# Shaping an antibody against an ExsA-like regulatory domain

The target is an ExsA-like N-terminal regulatory domain-containing protein from Pseudomonadota: MAMTLEVLPAALYSMRNVKPVLADDGSSILHKTLETNLENKAIYIATPLIVYIKQGKQIIRDYDRVANVVDENHLIFLSKGVYTVSDYVTGSDIFEAVLLFFDDKLIAK

The starting binder is an antibody Fv with heavy and light variable domains: VH: EVQLQQSGPELVKPGASVKISCKASGYDFTEFNMNWMKQSPEKSLEWIGEIDPKDGETTDNQKFKAKATLTVDKSSSTAYMQLKSLTSEDSAVYYCARWIFDYWGQGTSVTVSS VL: DIVLTQSPASLAVSLGQRATISCRASESSLKKPIIVIQWYQQKPGQPPKVLIYANDKLKSGVPARFSGSGSGTDFSLNIHPVEEDDIAMYFCQQLTQLPYTFGGGTKLEIK

A model of the two together, with the target as the first chain:
Amino acid sequence: MAMTLEVLPAALYSMRNVKPVLADDGSSILHKTLETNLENKAIYIATPLIVYIKQGKQIIRDYDRVANVVDENHLIFLSKGVYTVSDYVTGSDIFEAVLLFFDDKLIAK
Amino acid sequence: EVQLQQSGPELVKPGASVKISCKASGYDFTEFNMNWMKQSPEKSLEWIGEIDPKDGETTDNQKFKAKATLTVDKSSSTAYMQLKSLTSEDSAVYYCARWIFDYWGQGTSVTVSS
Amino acid sequence: DIVLTQSPASLAVSLGQRATISCRASESSLKKPIIVIQWYQQKPGQPPKVLIYANDKLKSGVPARFSGSGSGTDFSLNIHPVEEDDIAMYFCQQLTQLPYTFGGGTKLEIK
Repeated sequence: MAMTLEVLPAALYSMRNVKPVLADDGSSILHKTLETNLENKAIYIATPLIVYIKQGKQIIRDYDRVANVVDENHLIFLSKGVYTVSDYVTGSDIFEAVLLFFDDKLIAK
Repeated sequence: EVQLQQSGPELVKPGASVKISCKASGYDFTEFNMNWMKQSPEKSLEWIGEIDPKDGETTDNQKFKAKATLTVDKSSSTAYMQLKSLTSEDSAVYYCARWIFDYWGQGTSVTVSS
Repeated sequence: DIVLTQSPASLAVSLGQRATISCRASESSLKKPIIVIQWYQQKPGQPPKVLIYANDKLKSGVPARFSGSGSGTDFSLNIHPVEEDDIAMYFCQQLTQLPYTFGGGTKLEIK
């Protein structure tokens, strides 16, 4: 599959495996589930993001290929930027994460 | 260290075909798509398409769909682009670049002369 | 297709001064809310080299005198202070929407 650069959070609202939990004028909380692995998906994060992994594991690489591994029950903060994301189903039947997008002004500096 | 080494310059006649290679090293070839670009003599850049080395699936710029065929050989970590039915308008430097264009090959000059 | 219009096509700047290169994206073809721009430097006989990614992020190893800015459809590359090593062609590229497209390029020269 060709690796097109998806713009987040906007692209997530159209995905069947993603459910909005709460959204307002610059912030949103999204719930993402997968039954199979997602590997090396290129994304642009348009607003700052916190990812909390409820089940499974996520590997996030930035443009300069620094890899961060986020295990179950851990979280990571990501600033605006280009990343490659891999989501893995481990130990359980699904990958499950909560994504918290923030207004830039709330995170400024 | 990521490197993309392209095949050497080609001087060909109109109507011929050419196959350009791009050999990857320093990373897992199957983890990243390979892009191909054309840079014409006036120095404009055009994206030709990309190929997923895992399964050989391509996404092509419609402009080049009839002109260029992209393939890979996983055993040699090499991507290929074949250009067919060459005309003088195909004379350019052609580049491979991986993923989101973070690493580029050195370029392959193709000159079509009658 | 998203058309990227670079301006100026050619720019002559004195050493130590500021160079500003504009990249404007066509709105009529835009299908996604945000355009993501990548900037390149290309010297004769060499492939393009990434300077700026994600609109305003400096690629590692690139001097801090390069910076990117802009949003919506209007983007800029700034070089300050301009050094002799900066004589090159500069391109913008959008990576958000297929087909990927490039600007027409800007030639930077020293006055």

Numbering runs sequentially along each chain. Binder residues are labelled heavy or light, and all others belong to the target.

The site includes the target's N-terminal stretch from M1 to V7, strand residues such as Y44, V82 and T84, and a loop bearing Y63 and D64, flanked by R61 and R65. At the start, heavy CDR1, heavy CDR2 and light CDR3 meet the N-terminus, while heavy CDR3 and several light residues surround Y63.

All structures and binding outcomes here are model predictions, not measurements. Each mutant is built on the working design, the best so far, and replaces it only by ranking higher.

## 1. What does light Y53->F + light K57->Q do?

The pair is expected to reduce affinity sharply and is dropped. Light Y53, in the framework, lies against Y63, and light K57, in CDR2, hydrogen-bonds to the K80 backbone. The mutant loses a hydroxyl and a positive charge, and the model cannot place it reliably. Neither substitution can be blamed individually.

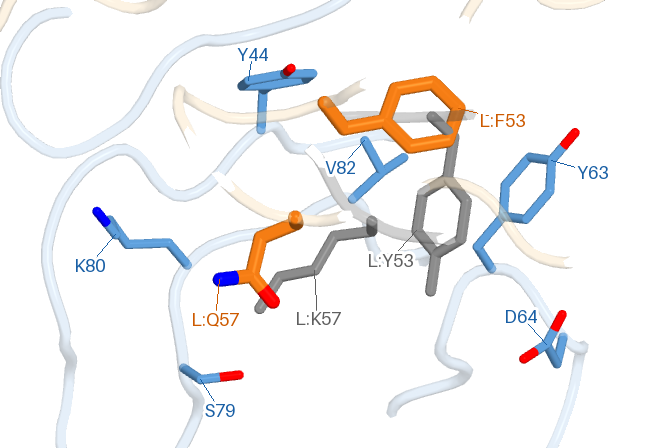
Light Y53->F + light K57->Q near Y63, D64 and K80, with old side chains gray, new ones orange and target residues blue. In every panel, a dashed line is a polar contact in that particular model; the discussion ignores those that don't recur across predictions.

## 2. How does light I34->H fare?

Predicted binding is about the same, so isoleucine stays. This CDR1 residue rests on V7; histidine keeps that contact and also reaches A46. Elsewhere, light K59 meets D64, but heavy E50 loses its hydrogen bond to the M3 backbone. The position appears to tolerate a polar ring.

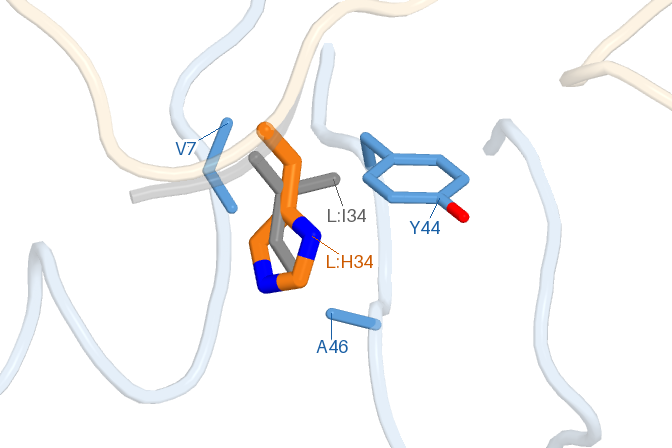
Light I34->H beside V7, Y44 and A46.

## 3. What follows from light Y53->L?

The result is a large predicted loss, and tyrosine remains. With leucine replacing the ring that lies against Y63, no dependable complex emerges. Greasiness alone seems insufficient, and tyrosine's flat shape or its hydroxyl may matter.

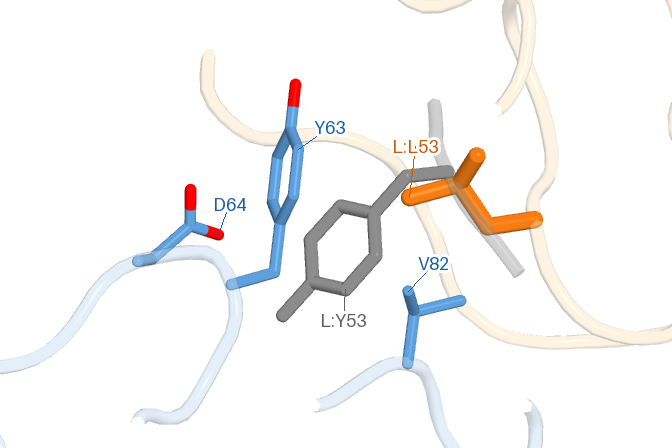
Light Y53->L with Y63, D64 and V82.

## 4. What comes of light T96->V + light Q97->K?

This mutant is expected to enhance affinity and becomes the working design. Both CDR3 positions are peripheral. Light T96 grazes L5, whereas valine brushes T4, L5 and V7; light Q97 has no consistent partner, and lysine just reaches T4.

Next door, light L95 now nestles against L5 and forms a backbone-to-backbone hydrogen bond with it, while light K57 loses its bond to K80. The pair may seat the loop better along the N-terminus, though the credit cannot be divided.

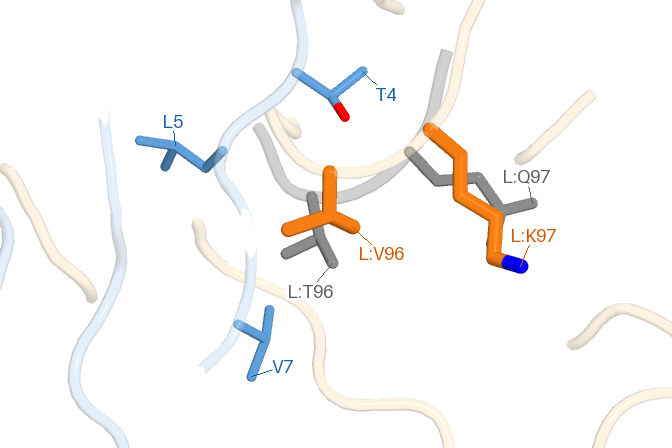
Light T96->V + light Q97->K alongside T4, L5 and V7.

## 5. How does binding respond to light K59->H?

The substitution is predicted to diminish binding severely and is discarded. Light K59, in CDR2, lies against Y63, and the histidine mutant has no trustworthy binding mode. Shorter and mostly neutral, histidine may be a poor replacement for a flexible, positive side chain near acidic D64.

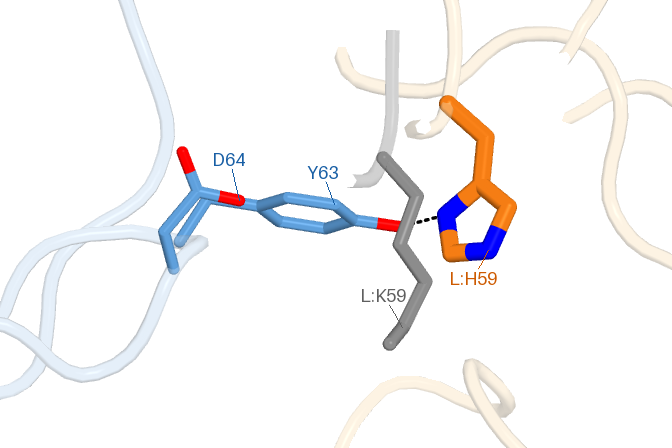
Light K59->H next to Y63 and D64.

## 6. What about light K57->E?

A steep predicted loss keeps lysine in place. Light K57 now only skims K80, yet the glutamate mutant cannot be docked with confidence. An acid might seem a natural partner for K80, so the contacts leave this result unexplained.

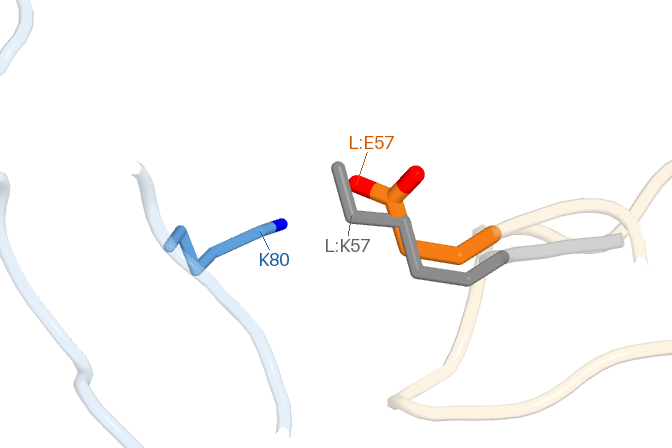
Light K57->E near K80.

## 7. Where does light I34->V lead?

Expected affinity hardly moves, and the working design stands. Valine is one carbon smaller but touches V7 and Y44 just as isoleucine does. The backbone bond between light L95 and L5 disappears without an evident net cost.

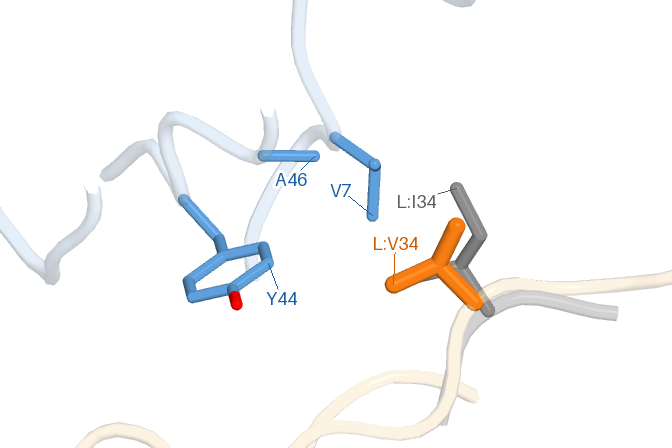
Light I34->V with V7, Y44 and A46.

## 8. What is the effect of heavy F32->L?

Leucine is predicted to boost binding and is carried forward. In CDR1, phenylalanine makes only glancing contact with R61, while leucine settles against R65, whose long side chain offers some nonpolar surface.

The surroundings shift too. Heavy T59 meets A2, heavy W99 trades A42 and T84 for Y63, and light A54 leaves V82. The smaller residue may allow a better overall fit.

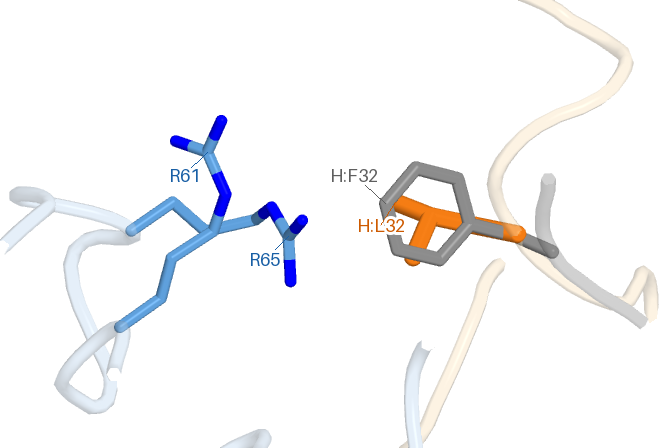
Heavy F32->L beside R61 and R65.

## 9. How does light L95->Q turn out?

It brings a predicted gain and joins the working design. Glutamine keeps this CDR3 position's backbone bond to L5 but gives up leucine's packing there. Light I34 also leaves Y44, and light V36 leaves L5. These losses do not account for the improvement, though they suggest that a hydrophobic side chain is unnecessary here.

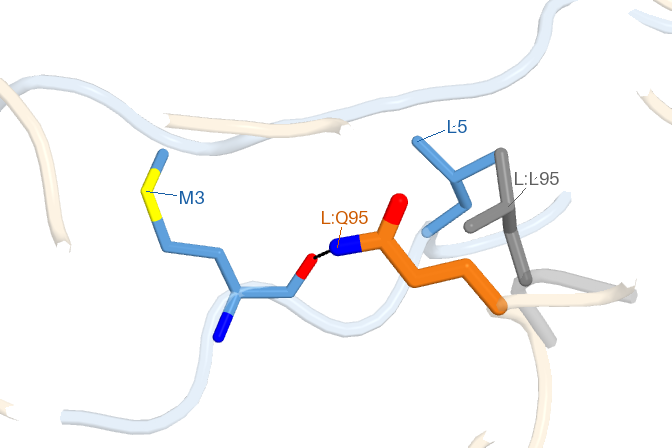
Light L95->Q near M3 and L5.

## 10. What happens with heavy L32->F?

Restoring phenylalanine is expected to reduce affinity, so leucine is kept. The contact with R65 vanishes, and the ring finds no stable partner. Salt bridges from heavy E31 to R65 and from light K59 to D64 also break, although light S60 gains a backbone hydrogen bond to D64. Both directions of this swap favor leucine.

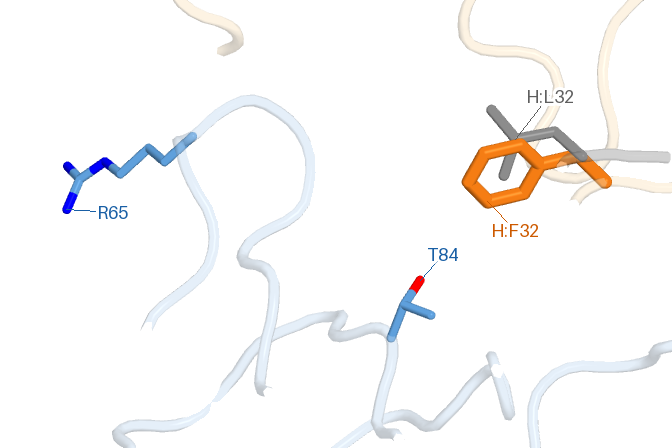
Heavy L32->F with R65 and T84.

## 11. What does heavy N33->S + light L98->I change?

Together they give a predicted loss, and neither is retained. Heavy N33, in CDR1, hydrogen-bonds to the M1 backbone and presses on M3; the shorter serine merely brushes M3. Light L98, in CDR3, covers A2 and T4, but isoleucine holds only T4.

Heavy E50 shifts its packing from A2 to M3, and light D56 gains a salt bridge to K80. A looser hold on the target's first residues is a plausible cause, and either substitution could contribute.

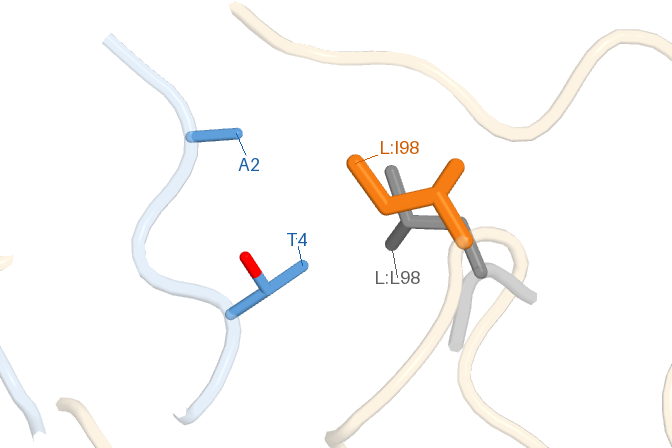
Light L98->I beside A2 and T4.

## 12. How does heavy I100->M + heavy D102->S compare?

The mutant is roughly level in predicted affinity and is not adopted. In CDR3, methionine keeps isoleucine's contacts with Y63 and V82, extends to L5 and hydrogen-bonds to Y63 through its backbone. Serine touches Y63 as aspartate does.

Other gains include a bond from heavy D52 to the M1 backbone, but heavy K54 loses its salt bridge to E39 and light L98 leaves T4. These changes may cancel.

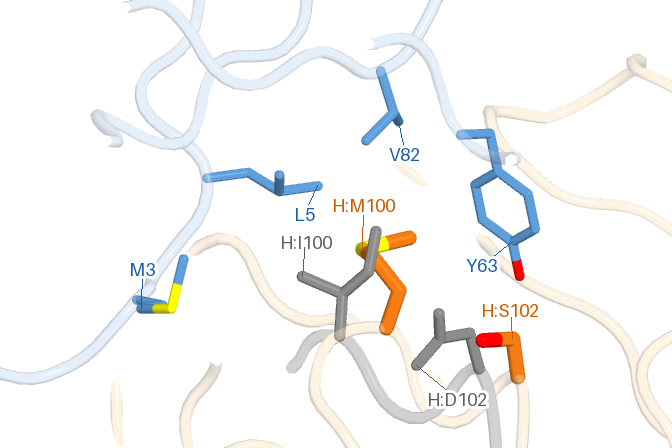
Heavy I100->M + heavy D102->S among M3, L5, Y63 and V82.

## 13. What results from heavy W99->S?

Serine is expected to enhance affinity and enters the working design. The CDR3 tryptophan spans M3, R65 and T84, whereas serine touches only M3. Yet heavy L32 now reaches M3, heavy I100 makes a backbone hydrogen bond to Y63, and light V50 rests against Y63. The heavy K54 salt bridge to E39 is lost. Removing the bulky ring may let neighboring residues fit more closely.

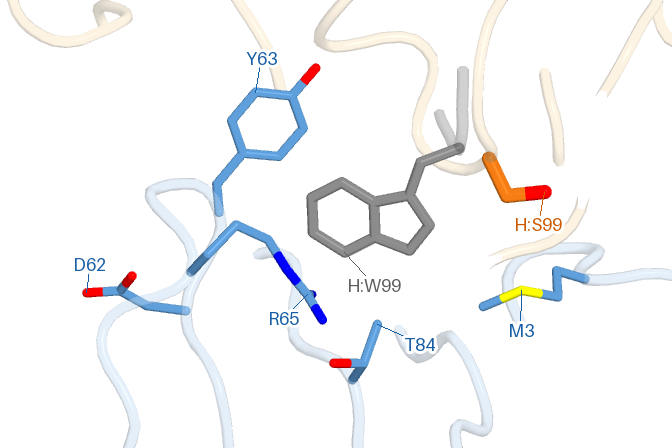
Heavy W99->S with M3, Y63, R65 and T84.

## 14. How does heavy R98->K play out?

Lysine is predicted to diminish binding, so arginine stays. Either residue puts a positive CDR3 charge near R65, leaving the potential repulsion in place. With lysine, heavy L32 also loses contact with R65, hinting that arginine helps position its neighbors.

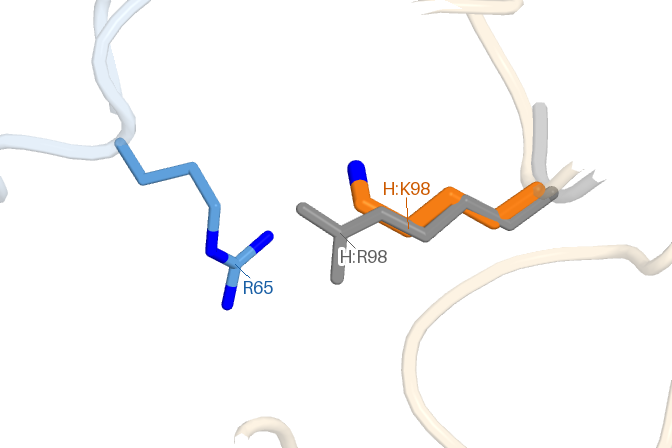
Heavy R98->K near R65.

## 15. What does light Y53->W bring?

Predicted affinity falls dramatically, and the mutant is set aside. Light Y53 now lies against both Y63 and V82, but tryptophan yields no convincing complex. Since leucine also fares badly, this spot probably needs something more specific to tyrosine than hydrophobicity or an aromatic ring.

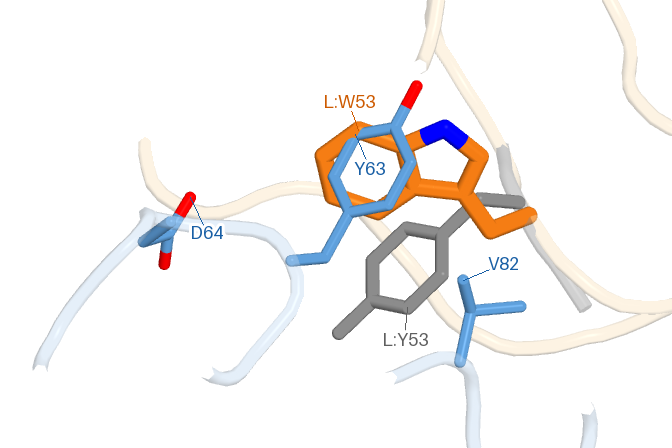
Light Y53->W laid onto the working design's pose, with Y63, D64 and V82.

## 16. What is the outcome of light Y100->F?

Little change in binding is predicted, and tyrosine is retained. This CDR3 residue packs against T4 and hydrogen-bonds to its side chain and backbone. Phenylalanine keeps only the packing, suggesting that the hydroxyl adds little, perhaps because water is a comparable partner.

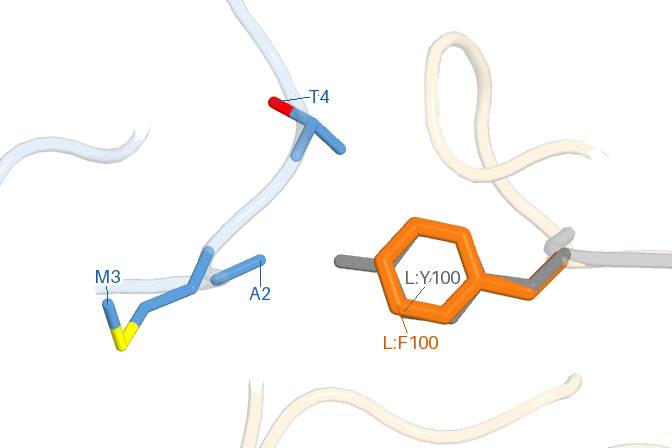
Light Y100->F beside A2, M3 and T4.

## What the target asks of a binder

The best design overall carries heavy F32->L + heavy W99->S + light L95->Q + light T96->V + light Q97->K. It has a confidently modelled interface and a large predicted gain over the start.

Its sequence is: VH: EVQLQQSGPELVKPGASVKISCKASGYDFTELNMNWMKQSPEKSLEWIGEIDPKDGETTDNQKFKAKATLTVDKSSSTAYMQLKSLTSEDSAVYYCARSIFDYWGQGTSVTVSS VL: DIVLTQSPASLAVSLGQRATISCRASESSLKKPIIVIQWYQQKPGQPPKVLIYANDKLKSGVPARFSGSGSGTDFSLNIHPVEEDDIAMYFCQQQVKLPYTFGGGTKLEIK

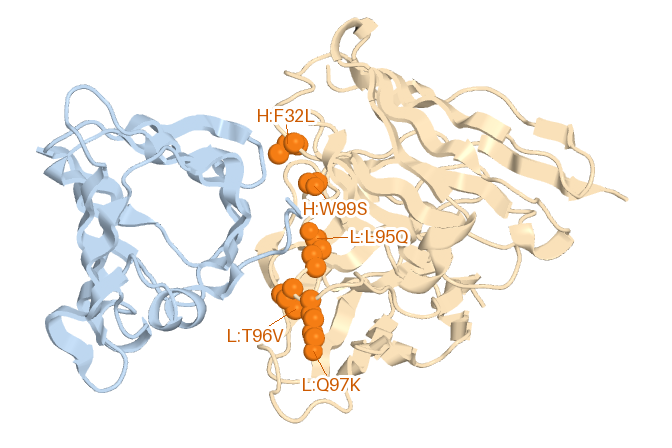
The final complex, with the target pale blue, the binder pale orange and side chains that differ from the start as orange spheres.

The predictions favor enclosing Y63 with heavy I100 and D102 and light Q38, V50, Y53 and K59. Light 53 does best as tyrosine, and light 59 as lysine, which also pairs with D64. Leucine or tryptophan at light 53, histidine at light 59 and glutamate at light 57 all bring large predicted losses.

Along the N-terminus, the model favors backbone recognition: heavy N33 bonds to M1, heavy E50 to M3 and light Q95 to L5. It also prefers light V96 and K97 as a pair, and disfavors changing heavy N33 and light L98 together to serine and isoleucine. Light 34 accepts isoleucine, valine or histidine, and light 100 takes tyrosine or phenylalanine.

Around M3 and R65, the predictions favor leucine at heavy 32 and small serine at heavy 99 over the original aromatic rings. Arginine is preferred to lysine at heavy 98, and acidic heavy E31 complements R61 and R65.